Target, a flavodoxin-like domain-containing protein from Actinomycetes: MRTVIVYESMFGNTEHVARAVAAGFESAGSVTAVLDVAAAGPGVLADCDVLVVGGPTHGFSMSRRSTRDSAVQQGAAPAHAPTGLREWLDGLDAAGKPHVAAAVFDTRIDKVRHLPGSAARRAVKRLRRRGLVMLDHPTSFYVTDLKGPLADGETERAHAWGRRLAEMAGATPSGVTS

Starting design, a 69-residue minibinder: SRSFSETLILTIDPDGSGTITVERRGRRRIVVRFPEKERNLVRIFANWFSRPDASNDDDDIEYIVRRRR

Co-folded model of the target and the binder:
Amino acid sequence: MRTVIVYESMFGNTEHVARAVAAGFESAGSVTAVLDVAAAGPGVLADCDVLVVGGPTHGFSMSRRSTRDSAVQQGAAPAHAPTGLREWLDGLDAAGKPHVAAAVFDTRIDKVRHLPGSAARRAVKRLRRRGLVMLDHPTSFYVTDLKGPLADGETERAHAWGRRLAEMAGATPSGVTS
Amino acid sequence: SRSFSETLILTIDPDGSGTITVERRGRRRIVVRFPEKERNLVRIFANWFSRPDASNDDDDIEYIVRRRR
């Protein structure tokens, strides 16, 4: 099984989650690549069985150029401002792409975890419109403040989620019924 | 005018502190409190609330910013 994880990260927290999810996939036998949106070219789906995408929640949705510029003013690297998960998904051409199984995650500030709306919820709709089959519900991982760090236990939860996704996508079946 | 299932209201006090309340079916509940020391975060949420295109993507939620004198 080949998995590609494409992420946007302004302060490193979403990257940390992406790498923990990847470790979960690898623990289930997947060959897994982890790519920033700026490095994920259109060819990433050619040999991909599972696509996982993730990004930070800016308010209630995926980032926009204006919200990424604001993040740069708060200390994010300027190189992150031109392109985010939204732009990467908008450039994804479903007409020429193989159908792959997909999953979506985001990061959110823990303090606002009960508010509706998230980057992952918005990204799911774009992936479904392209005909991708979703392996799981959009899943949020929480940061303690605007810049992080991740809340306690979130790295482990991301790893467990990655392992579960690999099992859903057709990892080794249980042998208990034989 | 428009019918929404929920309304989120960010209320900002003169000291820069704020609260987010959720209004559903005429009932209100406070979801988040931001003390004065978190006023930078309040400004960030106010900017996010003021973006009408973000609120119209996928949900039936209205976002309102109120500033107290």

The site lies mostly in target loops. It combines nonpolar residues (Phe60, Ile109, Val112, Leu115, Pro116, Leu146) with charged ones (Arg64, Lys111, Arg122). All structures and binding effects described here are computed, not measured. Each variant changes the binder and is compared with the working design, the best so far.

## Variant 1: position 33

Arginine 33 to leucine changes a strand residue whose backbone hydrogen-bonds to target Lys111. The predicted effect is inconsequential, and the change is not kept. Leucine makes the same bond, which does not require a particular side chain.

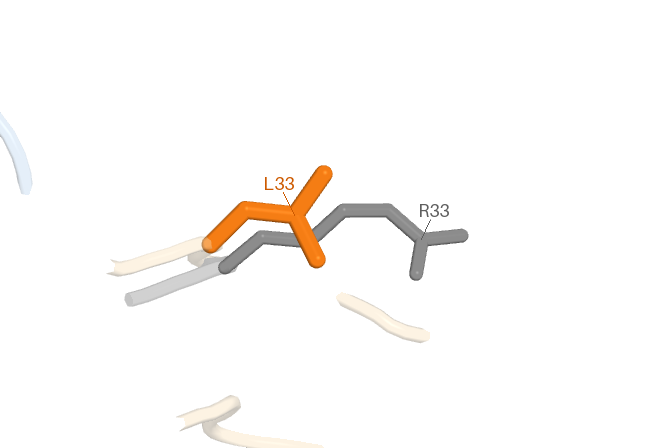
Arginine 33 to leucine, with the old side chain gray and the new one orange; target residues, blue in other close-ups, are too distant to appear. These views use one predicted model apiece and draw its polar contacts as dashes; a bond that most other predictions lack is treated as absent in the text.

## Variant 2: position 32

Valine 32 to asparagine replaces a strand residue packed against target Lys111 and Val112. In the model, this renders the binder less sticky toward the target, so valine stays. Asparagine touches only Val112, and its polar amide probably suits this nonpolar contact poorly.

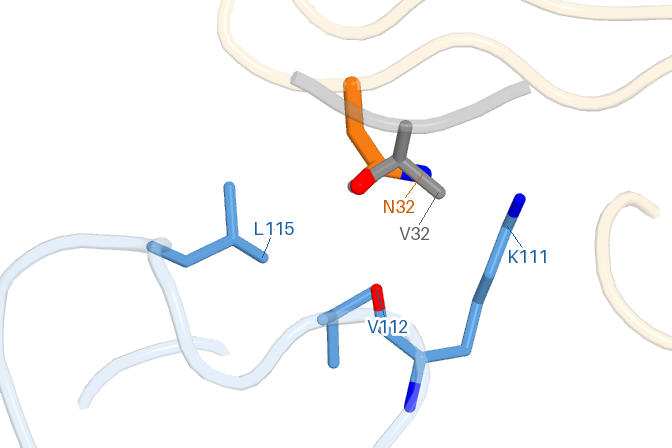
Valine 32 to asparagine, with target Lys111, Val112 and Leu115.

## Variant 3: position 45

Phenylalanine 45 to valine shrinks a helix residue that rests on target Ile109 and Val112. Introducing it lowers predicted affinity, and phenylalanine is retained. Valine makes no lasting contact, probably because it cannot reach the surface that the ring covers.

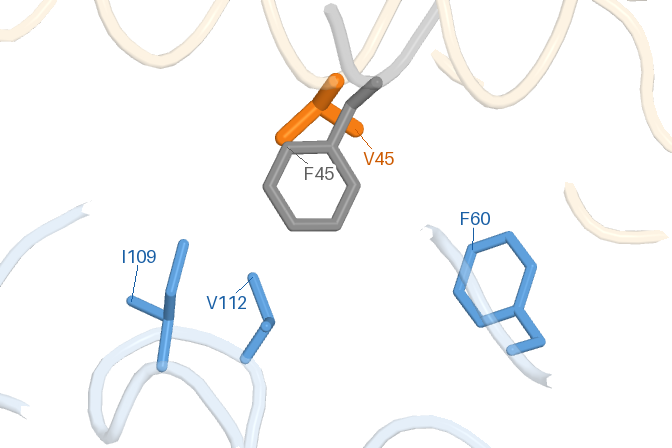
Phenylalanine 45 to valine, with target Phe60, Ile109 and Val112.

## Variant 4: position 51

Arginine 51 to tyrosine alters a loop residue that only grazes target Arg64 and Ser66. Our model suggests that recognition is essentially unaffected, and the working design stands. Tyrosine lies against target Thr67, a contact that apparently adds little.

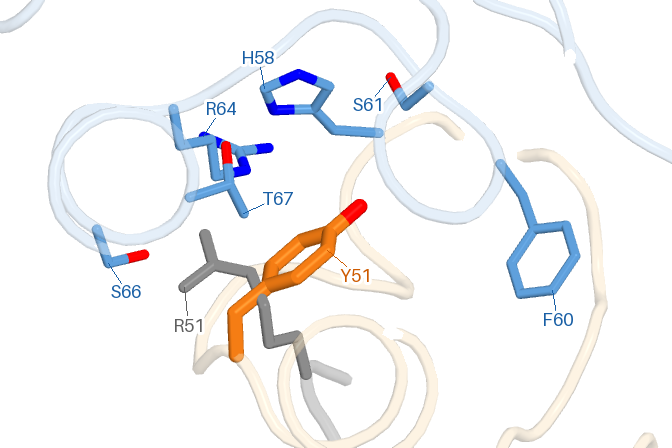
Arginine 51 to tyrosine, with target residues including Arg64, Ser66 and Thr67.

## Variant 5: position 49

Phenylalanine 49 to leucine replaces a helix residue in contact with target Phe60. With this change, the complex is predicted to form more readily, and the variant becomes the working design.

Leucine still meets Phe60, while neighboring contacts shift. Binder Val22 gains target Leu115 and Pro116, and binder Ile30 gains Leu115; binder Leu8, Val31 and Val32 lose Pro116, Leu115 and Val112, respectively. The smaller side chain may let the surfaces settle together differently.

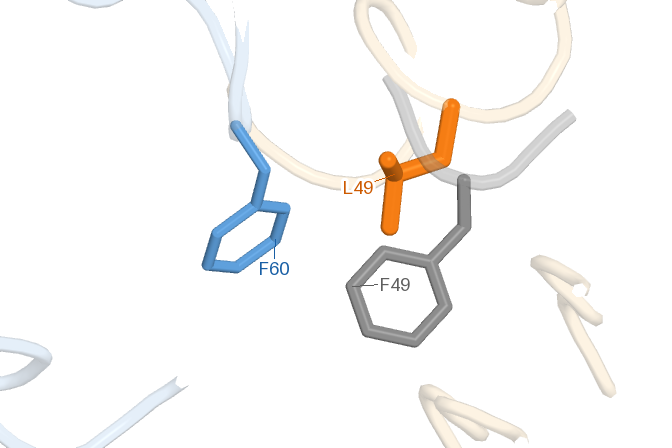
Phenylalanine 49 to leucine, with target Phe60.

## Variant 6: positions 38, 45, 53 and 61

The changes are glutamate 38 to arginine, phenylalanine 45 to methionine, aspartate 53 to leucine and isoleucine 61 to valine. On the target, Glu38 forms a salt bridge with Lys111, Phe45 covers Gly59, Phe60, Ile109 and Val112, Asp53 touches Arg64, and Ile61 touches Pro116. The variant shows a large loss in predicted affinity and is dropped.

Arg38 pairs with target Asp145 instead, Val61 keeps Pro116, and Met45 and Leu53 lose steady contact. Removal of the ring at 45 is a plausible contributor, given variant 3, but the four effects cannot be separated.

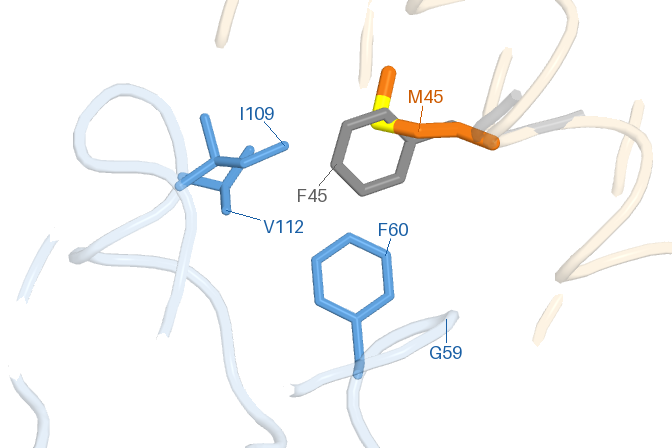
Phenylalanine 45 to methionine, with target Gly59, Phe60, Ile109 and Val112.

## Variant 7: positions 22, 31, 37 and 51

This variant combines valine 22 to phenylalanine, valine 31 to threonine, lysine 37 to glutamate and arginine 51 to leucine. Val22 touches target Leu115 and Pro116, Arg51 now contacts target Ser66 and hydrogen-bonds to Ser70, and the other two have no steady partner. The computed verdict is beneficial, and all four are carried forward.

Phe22 rests on target Pro116 and Leu51 on Ser66 and Thr67, while Thr31 and Glu37 remain unengaged. Binder Leu41 also gains target Ile109. Better packing or less positive charge near a basic site could help, but no single change can be credited.

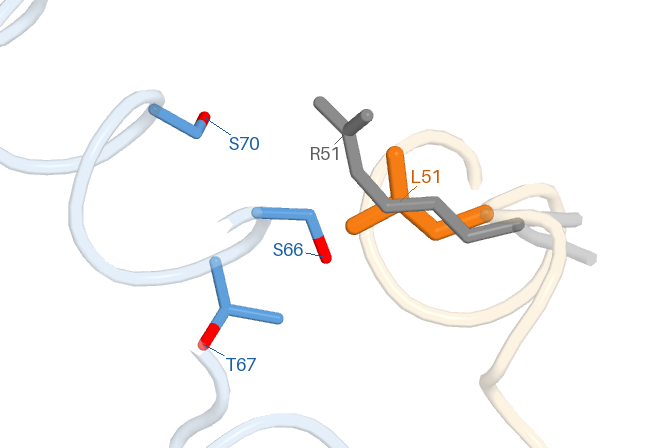
Arginine 51 to leucine, with target Ser66, Thr67 and Ser70.

## Variant 8: position 8

Leucine 8 to tyrosine enlarges a strand residue lying against target Phe60 and Leu115. It makes the modelled binder far stickier toward the target and enters the working design.

Tyrosine keeps the Phe60 contact and hydrogen-bonds to the backbone of target Gly117. A ring tipped with a hydroxyl likely suits a nonpolar patch bordered by exposed backbone. Binder Glu6 and Asp58 also gain salt bridges to target Arg122 and Arg86, respectively, while binder Asp59 loses its bridge to Arg122.

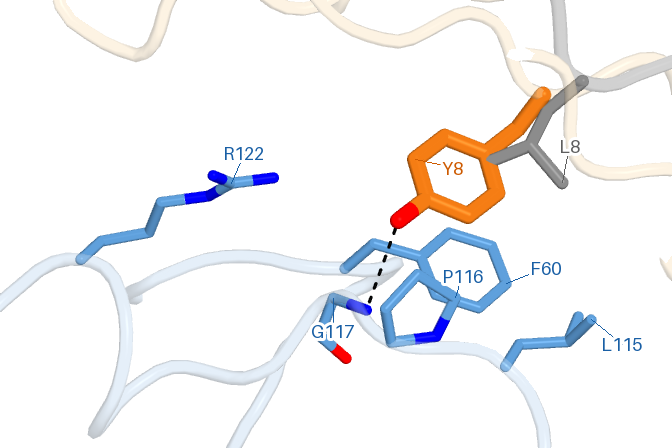
Leucine 8 to tyrosine, with target Phe60, Leu115, Pro116, Gly117 and Arg122.

## Variant 9: position 53

Aspartate 53 to serine replaces a loop residue that forms a salt bridge with target Arg64 and a hydrogen bond with Ser66. Introducing it leaves predicted affinity about level, so aspartate stays. Serine only brushes Arg64, but binder Pro52 gains a backbone hydrogen bond to Ser66, which may compensate.

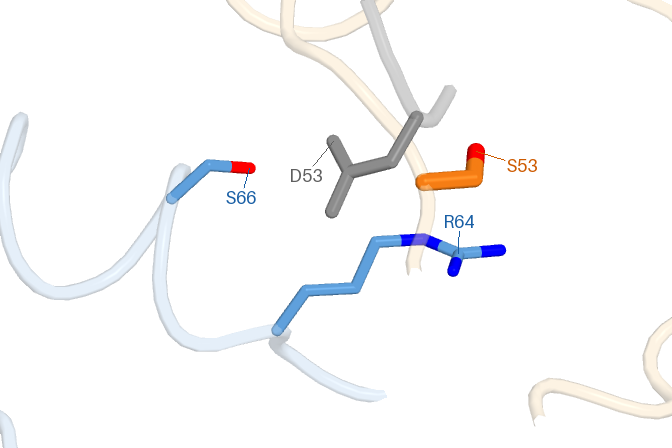
Aspartate 53 to serine, with target Arg64 and Ser66.

## Variant 10: positions 32, 34, 41 and 56

The changes are valine 32 to isoleucine, phenylalanine 34 to methionine, leucine 41 to phenylalanine and asparagine 56 to histidine. On the target, Val32 touches Lys111 and Leu115, Phe34 touches Lys111, Leu41 touches Ile109, Lys111 and Asp145, and Asn56 touches Arg64. Our model suggests that the set greatly hinders recognition, and none is kept.

Ile32 trades Lys111 for Val112, Met34 disengages, Phe41 loses Asp145, and His56 adds a hydrogen bond to Arg64. Binder Arg33 also loses its backbone bond to Lys111, and binder Phe45 leaves Ile109 and Val112. Disruption around this target loop is the likely cause, though no one change is isolated.

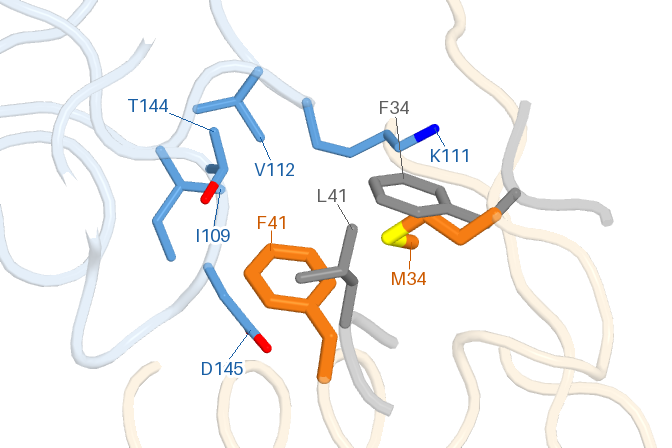
Leucine 41 to phenylalanine and phenylalanine 34 to methionine, with target Ile109, Lys111, Val112, Thr144 and Asp145.

## Variant 11: positions 8, 53, 56 and 63

This variant combines tyrosine 8 to leucine, aspartate 53 to glycine, asparagine 56 to serine and tyrosine 63 to histidine. Both tyrosines pack against target Phe60, with Tyr8 bonding to the Gly117 backbone and Tyr63 to that of Phe60. Asp53 engages target Arg64 and Ser66, and Asn56 touches Arg64. The complex is predicted to form less readily, and the variant is set aside.

Gly53 and Ser56 hydrogen-bond to Arg64, but Leu8 keeps only Phe60 and His63 has no steady contact. Losing both tyrosine hydrogen bonds probably matters, and variant 8 supports a role for position 8.

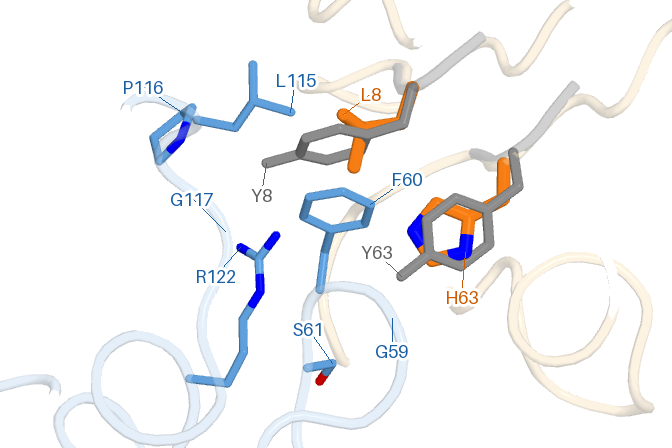
Tyrosine 8 to leucine and tyrosine 63 to histidine, with target residues including Phe60 and Gly117.

## Variant 12: position 41

Leucine 41 to isoleucine reshapes a helix residue touching target Ile109, Lys111 and Asp145. Predicted affinity is on a par with the working design, which keeps leucine. Isoleucine merely skims target Ile109 and Thr144, suggesting that close packing here is dispensable.

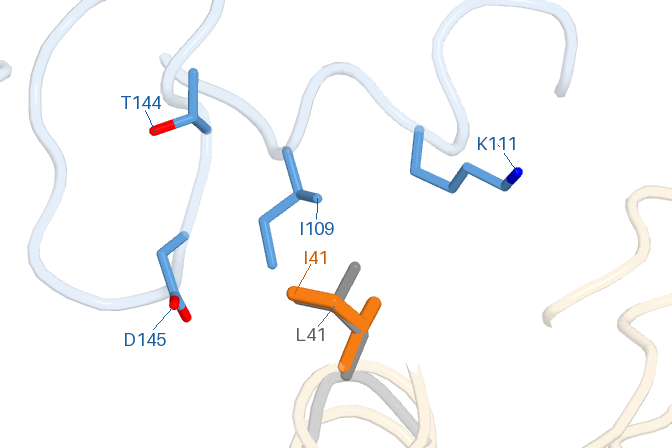
Leucine 41 to isoleucine, with target Ile109, Lys111, Thr144 and Asp145.

## Variant 13: position 41

Leucine 41 to histidine places a polar ring where leucine meets target Ile109, Lys111 and Asp145. The computed effect is negligible, and leucine remains. Histidine exchanges that packing for a hydrogen bond to the target Thr144 backbone, so this spot seems to accept either chemistry.

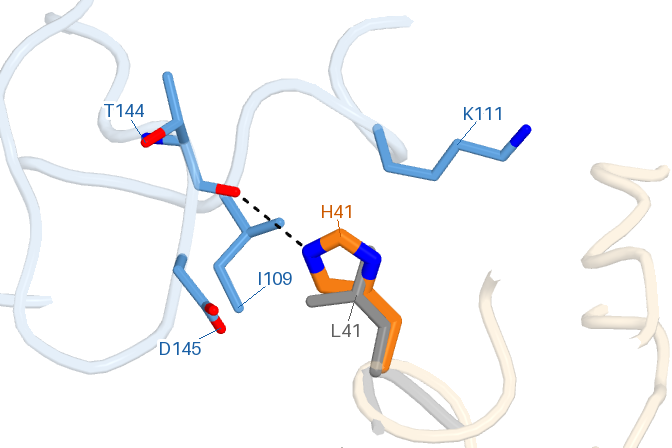
Leucine 41 to histidine, with target Ile109, Lys111, Thr144 and Asp145.

## Variant 14: position 63

Tyrosine 63 to tryptophan replaces a strand residue that packs on target Phe60 and hydrogen-bonds to its backbone. This renders the binder less sticky in the model, so tyrosine is retained. Tryptophan loses both interactions and only grazes target Arg64. Since histidine also loses them, tyrosine's shape and hydroxyl appear to matter more than aromatic character alone.

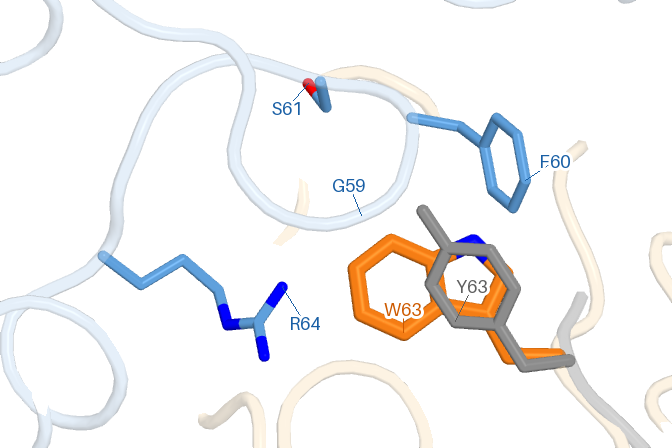
Tyrosine 63 to tryptophan, with target Gly59, Phe60, Ser61 and Arg64.

## Variant 15: position 51

Leucine 51 to tyrosine enlarges the loop residue resting on target Ser66 and Thr67. Introducing it roughly preserves predicted affinity, and the working design is unchanged. Tyrosine touches the same pair, and, as in variant 4, the ring offers no evident advantage.

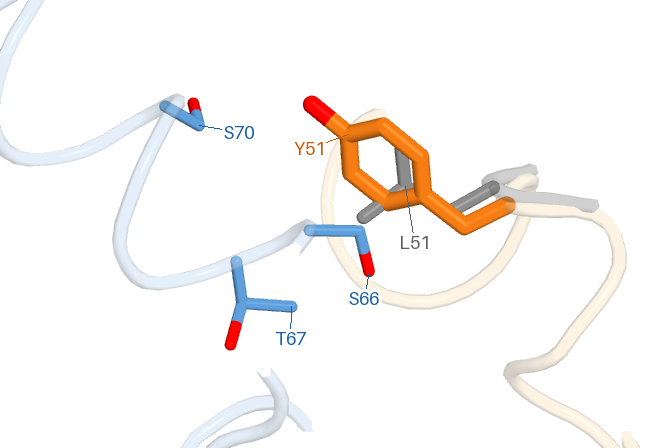
Leucine 51 to tyrosine, with target Ser66, Thr67 and Ser70.

## The final design

The best design overall is variant 8, which carries Tyr8, Phe22, Thr31, Glu37, Leu49 and Leu51. It is predicted to bind far better than the starting design, and its interface is modelled with confidence.

Final sequence: SRSFSETYILTIDPDGSGTITFERRGRRRITVRFPEEERNLVRIFANWLSLPDASNDDDDIEYIVRRRR

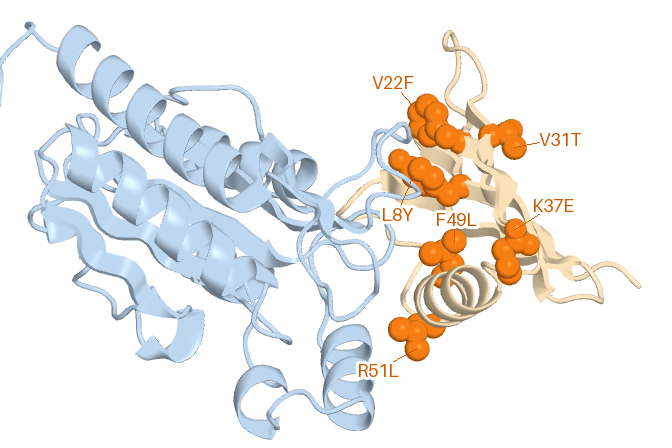
The final complex, with the target pale blue, the binder pale orange and side chains that differ from the start as orange spheres.

The predictions favor a binder that surrounds target Phe60. Tyrosines at binder positions 8 and 63 pack against it while hydrogen-bonding to the target backbone, and leucine is preferred to phenylalanine at 49. They also favor phenylalanine at 45, reaching target Ile109 and Val112, and a small nonpolar residue such as valine at 32, beside target Lys111.

Binder Trp48 spans a broad patch including target His58, Gly59 and Leu146, and acidic binder residues 6, 38, 58 and 59 pair with target lysine and arginines, though none of these is changed alone. Binder positions 33, 41, 51 and 53 tolerate the single changes tried. The predictions argue against shrinking position 45, placing a polar amide at 32, replacing either tyrosine, or disturbing several contacts around target Lys111 at once.